# Side-chain substitutions in a minibinder for a Vibrio helix-turn-helix regulator

The target is a helix-turn-helix transcriptional regulator from the Vibrio harveyi group, or possibly one domain of it: MLENYPQKTILDFVSMEEMQSLFGSRRSIYDQIQDGRLPKPLNPYGNRRMWPKSEILELQRAILLGYTKPQIKELVVELTAKRKELAESLVSPQEQKTELAK

The starting design is an 88-residue minibinder: SKNEKNYVIKKIAEAINKAKSPKDLKSRLREIMKGSAAVAQEITKKDVEKAGLDEKTAELVADFLIVFQYAPTQEGGIEDFVDIVEEQ

The two are predicted to dock like this:
């Protein structure tokens, strides 16, 4: 059983192209985002639409478990809210030194 | 305002109906969004339905606005919409 390692985590992202193979056409993906069934993409590097891979894996798990549409929408809200926690788990060396000095 | 929303809706519709190529459509949409991006972010599907457009045009305008509003960048939204139109 693997444990989370905040300082050692390197995030993978899923591209729009990969999302299309998983969730349907580009238009369908935007429809699902509007409907709250997919999280909004990030644009970390210019023109690319990308999602944290962990969010997509959670959605795939939910689909395999037979989540209903309302349950998927609730999960998307939770995943989106967790983006701040995820960013905070990637504490920089400078921020970690400040935190330890407290 | 309602008048600003109707103006932007009709400009988008005009761009969609008059563009002669995907590059032309991108250029027209970029020009509209230079002055109208903030208004475009607030336009709802109901606003488009009330603008007096034919059904096909209203559907395409609504499609553009969904993509523009939910894309992470304005330019990415314009590009994605034009790609969607070409893929169909």
């Amino acid at each position: 059983m693997l444990e989370n390692y905040p300082q050692k985590t390197i995030l993978d992202f899923v591209s729009m192209e990969e999302m299309q193979s998983l969730f349907g056409s580009r238009r369908s993906i935007y429809d699902q985002i509007q409907d709250g069934r997919l999280p909004k993409p990030l644009n970390p590097y210019g023109n690319r639409r990308m999602w944290p891979k962990s969010e997509i894996l959670e959605l795939q798990r939910a689909i395999l478990l037979g989540y209903t549409k309302p349950q998927i929408k609730e999960l998307v809200v939770e995943l989106t809210a967790k983006r701040k926690e995820l960013a905070e788990s990637l504490v920089s060396p400078q921020e970690q030194k400040t935190e330890l000095a407290k | 305002s309602k008048n600003e929303k109707n103006y932007v809706i009709k400009k988008i519709a005009e761009a969609i109906n008059k563009a002669k190529s995907p590059k032309d459509l991108k250029s027209r949409l970029r020009e509209i969004m230079k002055g109208s991006a903030a208004v475009a972010q607030e336009i709802t599907k109901k606003d488009v339905e009330k603008a007096g457009l034919d059904e096909k045009t209203a559907e395409l305008v609504a499609d553009f606005l969904i993509v523009f509003q939910y894309a992470p960048t304005q330019e990415g939204g314009i590009e994605d919409f034009v790609d969607i139109v070409e893929e169909q």

The target site includes Met16, Gln20, Arg26, Arg27, Tyr30, Asp31, Ile33 and Gln34 in helices, and Lys40, Pro41, Leu42, Asn43, Asn47 and Arg49 in loops. It offers positive charges, hydrogen-bonding groups and nonpolar surface.

All structures and effects on binding described here come from computer prediction, not laboratory measurement. Each candidate is built from the working design, the best so far, and compared with it. Initially this is the starting design, which the model cannot place on the target with confidence.

## The binder's fourth and fifth helices

The first candidate, D63S+E87K, ranks lower than the starting design. It removes a negative charge from binder helix 4 and reverses another in helix 5. That could be unfavorable near an arginine-rich site, but neither design has a reliable pose, so no contacts explain the result.

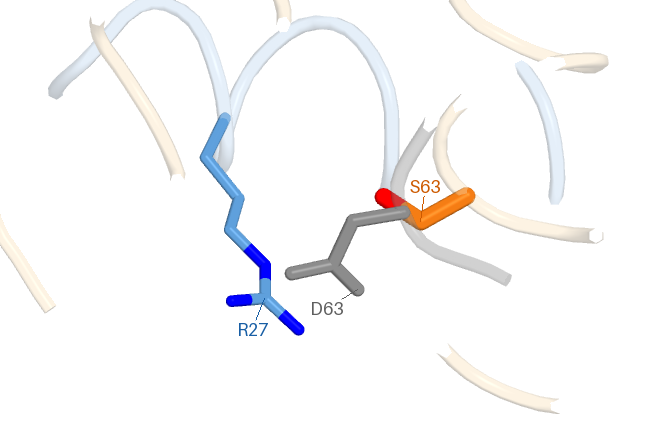
D63S near target Arg27, with the old side chain in gray, the new one in orange and target residues in blue. The close-ups each come from a single predicted structure, whose polar contacts are dashed; the text counts only contacts that most of the models share.

With I66M, predicted binding is far stronger. A confident pose emerges, in which Met66, in binder helix 4, rests against target Tyr30 and Gln34. Methionine is unbranched and more flexible than isoleucine, which may let it fit along the tyrosine ring. This candidate becomes the working design.

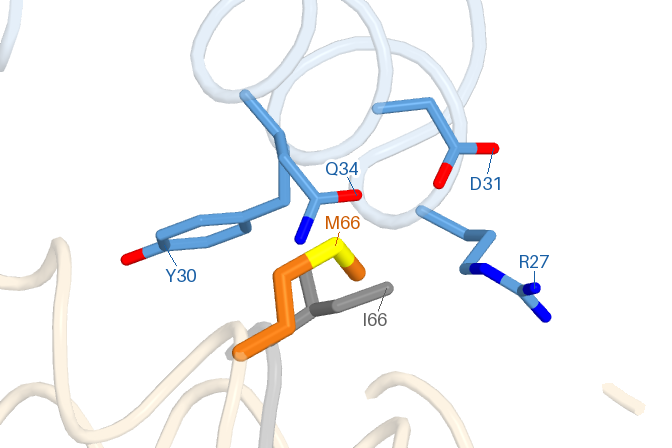
I66M with target Arg27, Tyr30, Asp31 and Gln34.

## Around target Arg26 and Tyr30

D80A+E87Q ranks far worse. In the working design, Asp80 of binder helix 5 lies against target Arg26 and Tyr30, forms salt bridges with Arg26 and Arg49, and hydrogen-bonds to Tyr30. Binder Glu87, further along the helix, also pairs with Arg26. Neither replacement is charged, and the pose becomes uncertain. Lost charge pairing is a likely cause, though its share at each position is unknown.

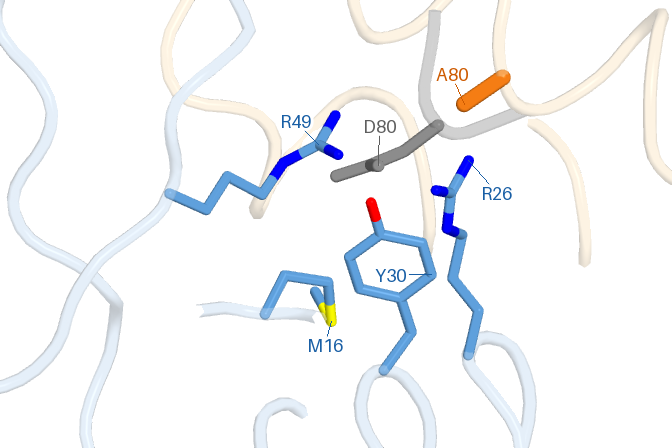
D80A with target Met16, Arg26, Tyr30 and Arg49.

The candidate M66K+V67I underperforms badly in silico. Binder Met66 and its neighbor Val67 both contact target Tyr30 beforehand, and afterward there is no dependable placement. Lysine brings charge to a packing position, while isoleucine adds bulk where valine may already fill the space. Either could disturb the fit.

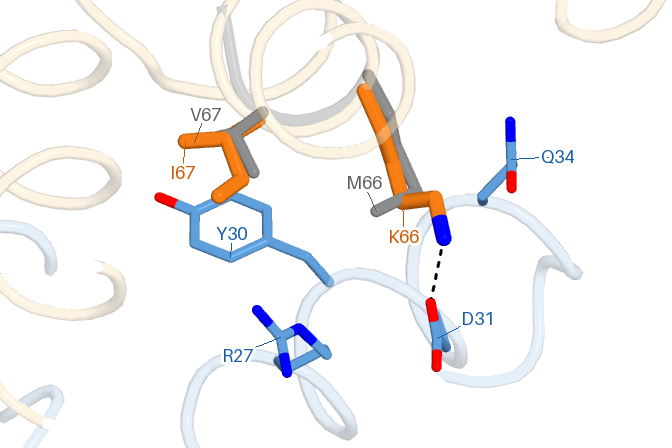
M66K+V67I with target Arg27, Tyr30, Asp31 and Gln34.

Predicted binding is much weaker for M66R+D80Q, and the model again cannot settle on a pose. Arginine replaces the methionine lying against target Tyr30 and Gln34. Glutamine at binder position 80 can hydrogen-bond but cannot reproduce aspartate's salt bridges. Both changes make the binder more positive, plausibly a poor match for this site.

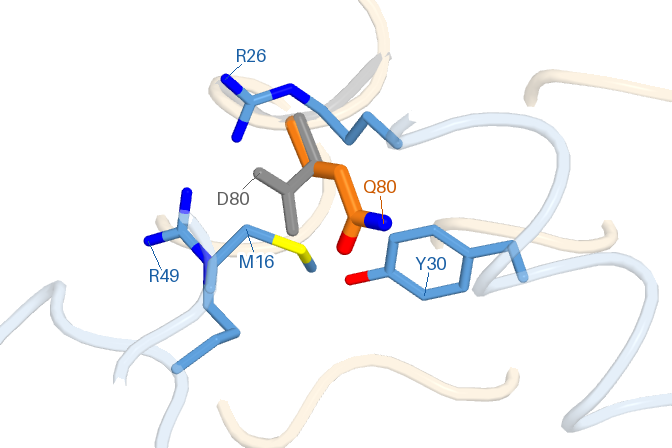
D80Q with target Met16, Arg26, Tyr30 and Arg49, the variant laid onto the earlier design's pose.

D80L+D83Q also ranks far lower. Binder Asp83 sits about one helical turn from Asp80 and likewise touches and forms a salt bridge with target Arg26. Leucine offers only nonpolar surface and glutamine is neutral, so Arg26 loses much of its acidic surroundings. This may be why no convincing complex remains.

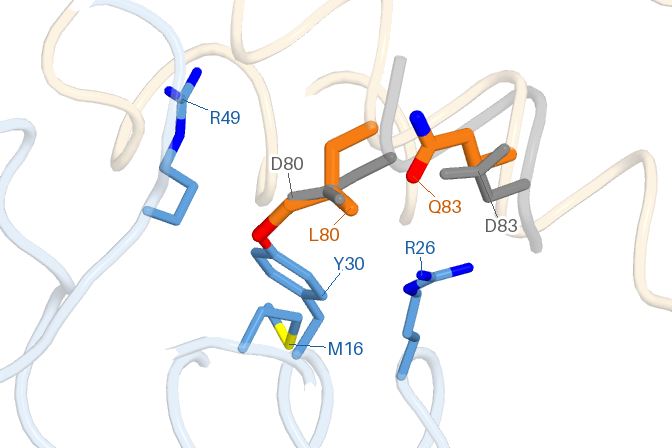
D80L+D83Q with target Met16, Arg26, Tyr30 and Arg49.

## Helix 5, from the Asn47 loop to Arg27

The single substitution E79F ranks worse. Binder Glu79 rests against target Asn47, hydrogen-bonds to it and forms a salt bridge with Arg49. Phenylalanine can make neither polar interaction, and the pose is no longer reliable. An aromatic ring appears to be a poor exchange for a carboxylate here.

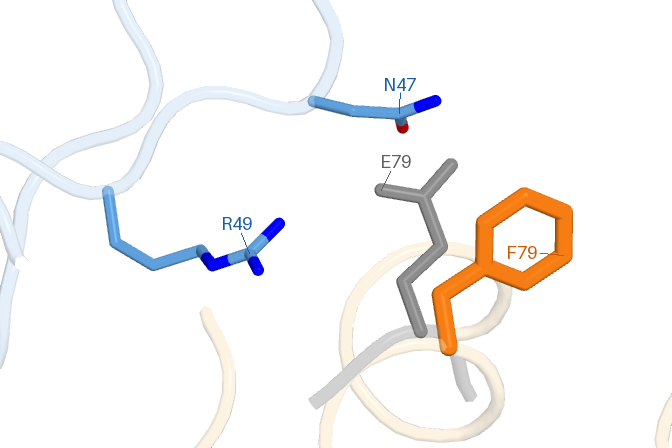
E79F with target Asn47 and Arg49.

For I84N, predicted binding is far weaker. Binder Ile84 nestles against target Arg26 and Arg27, whereas the asparagine variant cannot be placed confidently. Arginine has a hydrocarbon stem as well as a charged tip, and a smaller, polar residue probably covers those stems less well.

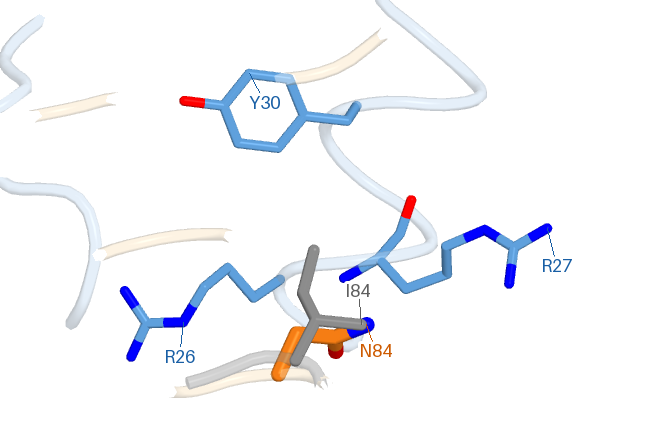
I84N with target Arg26, Arg27 and Tyr30, the variant laid onto the earlier design's pose.

D80E ranks far worse, despite keeping the negative charge. Glutamate is just one methylene longer than aspartate, yet the well-defined arrangement with target Arg26, Tyr30 and Arg49 gives way to an uncertain pose. Because this substitution comes alone, it suggests that binder position 80 needs a carboxylate at a particular reach. That reading also fits the alanine, glutamine and leucine variants.

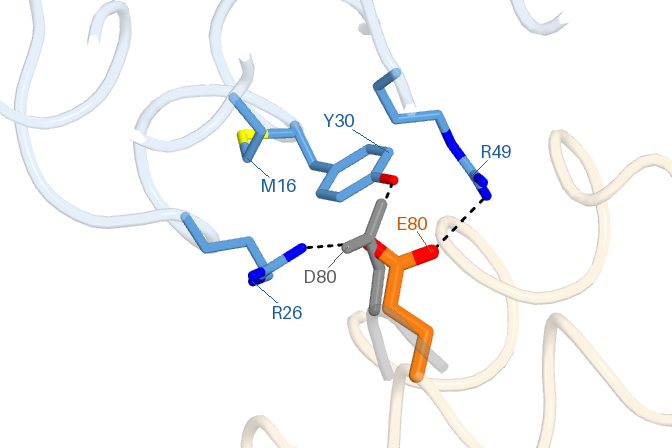
D80E with target Met16, Arg26, Tyr30 and Arg49.

G76Q+E87L underperforms by a wide margin in silico and yields no trustworthy pose. Binder Gly76 only grazes target Asn47 and Arg49, but adding a side chain there could crowd the loop. Leucine at position 87 meanwhile gives up the salt bridge to target Arg26. The two effects cannot be separated.

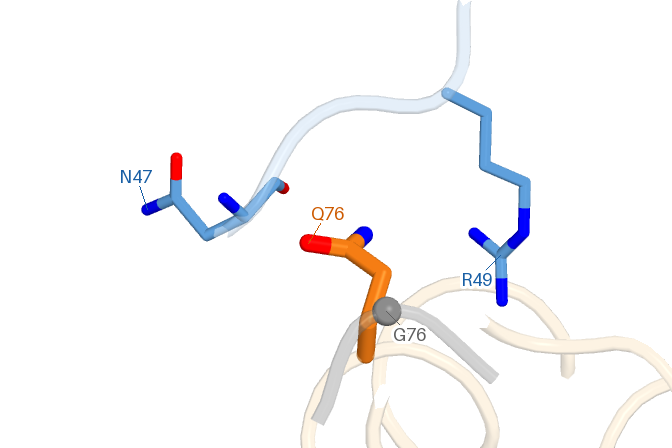
G76Q with target Asn47 and Arg49.

Much weaker binding is predicted for E79M+D80E, whose placement is also uncertain. Methionine cannot replace binder Glu79's salt bridge to target Arg49 and is a poor hydrogen-bond partner for Asn47. Since D80E is already very costly alone, this candidate says little about methionine itself.

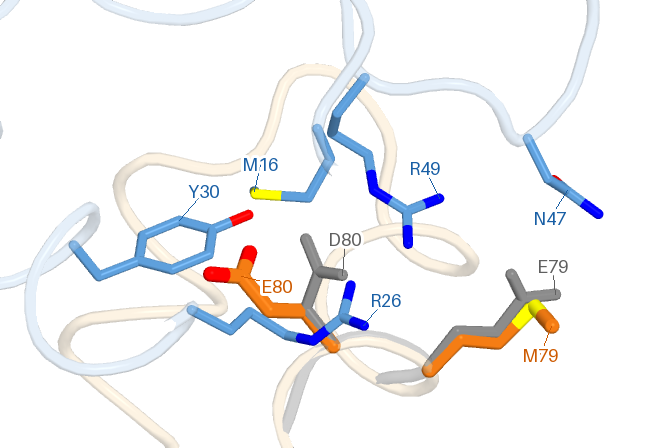
E79M+D80E with target Met16, Arg26, Tyr30, Asn47 and Arg49, the variant laid onto the earlier design's pose.

## The Arg26 and Arg27 patch

E59P+D83E ranks higher than the working design. Binder Glu59, in helix 4, just brushes target Arg27, and Pro59 has no consistent target contact. Binder Glu83 still lies against Arg26 but lacks the salt bridge that Asp83 makes. These contacts do not explain the gain, and neither substitution is tested alone. Both join I66M in the working design.

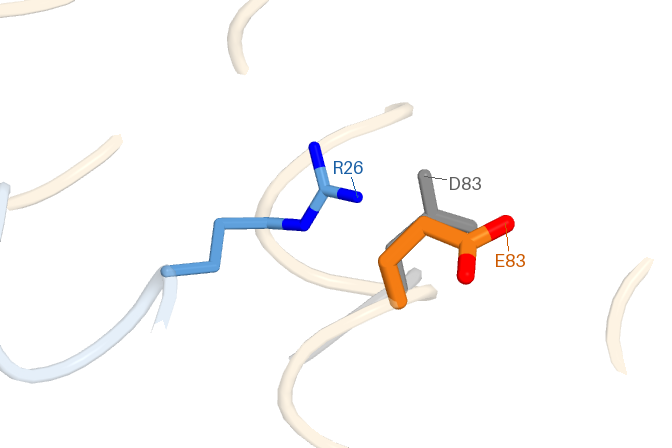
D83E with target Arg26.

The candidate I84R ranks far lower. It puts a long, positive side chain where binder Ile84 meets target Arg26 and Arg27, and confidence in the pose disappears. Repulsion is a plausible contributor, and together with I84N the result points to a preference for nonpolar packing here.

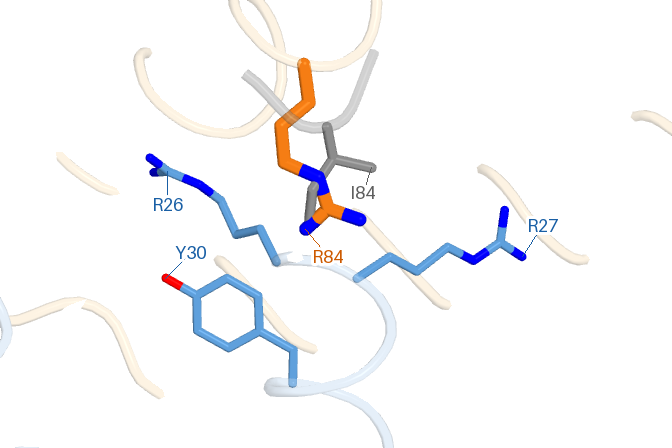
I84R with target Arg26, Arg27 and Tyr30.

With A71G+E83R, predicted binding is much weaker and the complex is poorly defined. Ala71, in a binder loop, makes only glancing contact with target Tyr30, and glycine may loosen that loop. At binder position 83, an acid lying against target Arg26 becomes a like-charged arginine. Either change could be responsible.

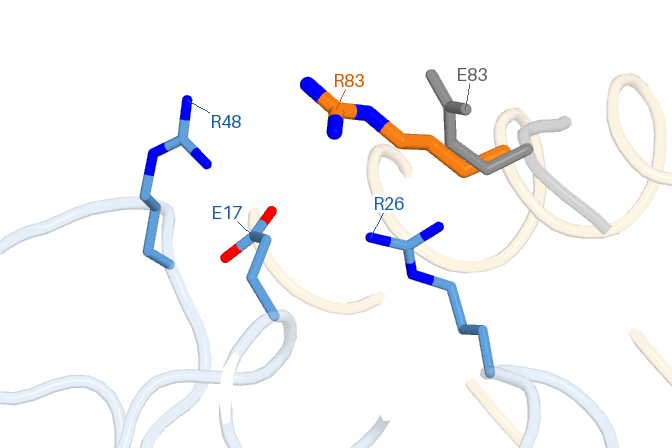
E83R with target Glu17, Arg26 and Arg48.

## Around target Gln34 and Asn47

S27N+Y70N far outperforms the working design in silico. Binder position 27, in helix 2, has no lasting target contact as either serine or asparagine. Binder Tyr70, in helix 4, lies against target Tyr30, Ile33, Gln34 and Lys40. The smaller Asn70 keeps the packing with Tyr30 and Ile33, leaves Lys40 and gains a hydrogen bond to Gln34. A compact amide may suit this spot better than a bulky ring, although an indirect contribution from S27N cannot be excluded. Both substitutions are carried forward.

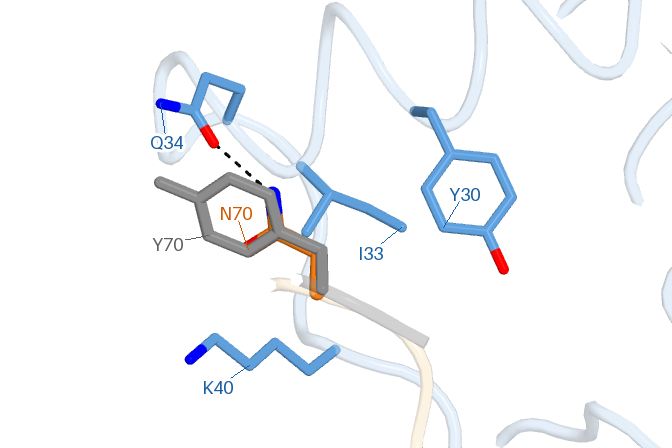
Y70N with target Tyr30, Ile33, Gln34 and Lys40.

E75Q+I84V ranks worse. In binder helix 5, Gln75 contacts target Asn47 just as Glu75 does, and Val84 still meets Arg26 and Arg27. The unchanged partners leave the decline unexplained, though the lost negative charge or valine's smaller surface could matter. The working design stays as it is.

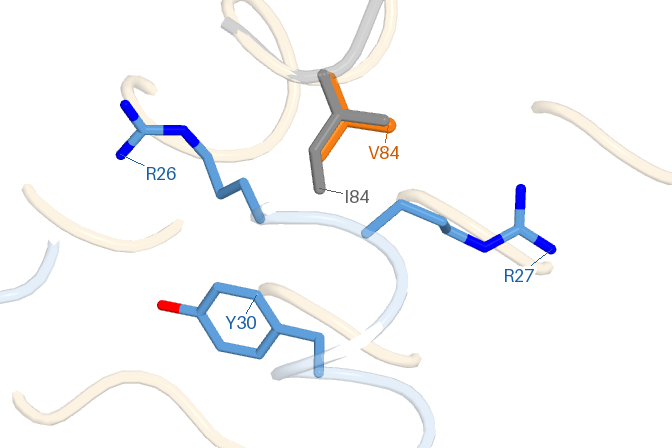
I84V with target Arg26, Arg27 and Tyr30.

## The assembled interface

The best design overall carries S27N+E59P+I66M+Y70N+D83E. It ranks far higher than the starting design and has a confidently predicted interface.

Its sequence is: SKNEKNYVIKKIAEAINKAKSPKDLKNRLREIMKGSAAVAQEITKKDVEKAGLDEKTAPLVADFLMVFQNAPTQEGGIEDFVEIVEEQ

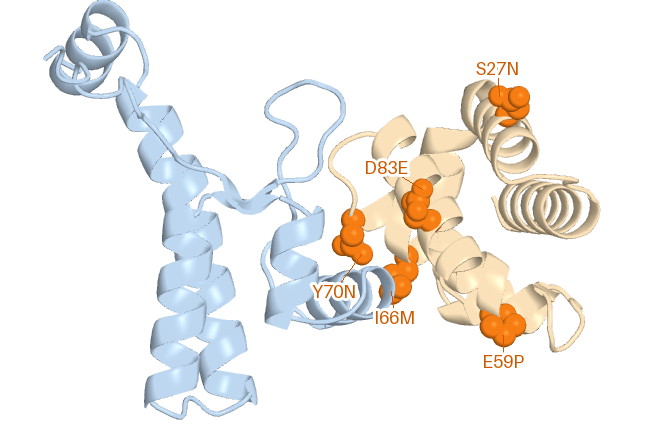
The whole final complex, with the target in pale blue, the binder in pale orange and side chains that differ from the start as orange spheres.

## What this target favors in a binder

The predictions favor close packing around target Tyr30, supplied by binder helix 4. Flexible, nonpolar Met66 contacts Tyr30, Asp31 and Gln34, with Val67 also against the ring. Position 70 appears to suit a small amide that can hydrogen-bond to Gln34.

They also favor acidic side chains facing the target's arginines. Binder Asp80 has the clearest requirement: it links Arg26, Tyr30 and Arg49, and even glutamate ranks far worse. Binder Glu79 engages Asn47 and Arg49, Asp63 pairs with Arg27, and Glu87 pairs with Arg26. Position 83 accommodates either acid in the designs carried forward. Among these charges, nonpolar Ile84 covers Arg26 and Arg27.

Along the target's loops, binder Pro72 rests on Pro41, Leu42, Asn43 and Arg49, while Thr73 and the Gly76 backbone hydrogen-bond to Asn47. Positions 72 and 73 are never varied, so their preferences remain open.

The predictions argue against replacing Asp80, putting an aromatic ring at 79, or placing a polar or positive residue at 84. Positive charge at 66, 83 or 87, added bulk at 67 or 76, and neutralizing the other interface acids also look unfavorable, though that evidence comes only from paired substitutions.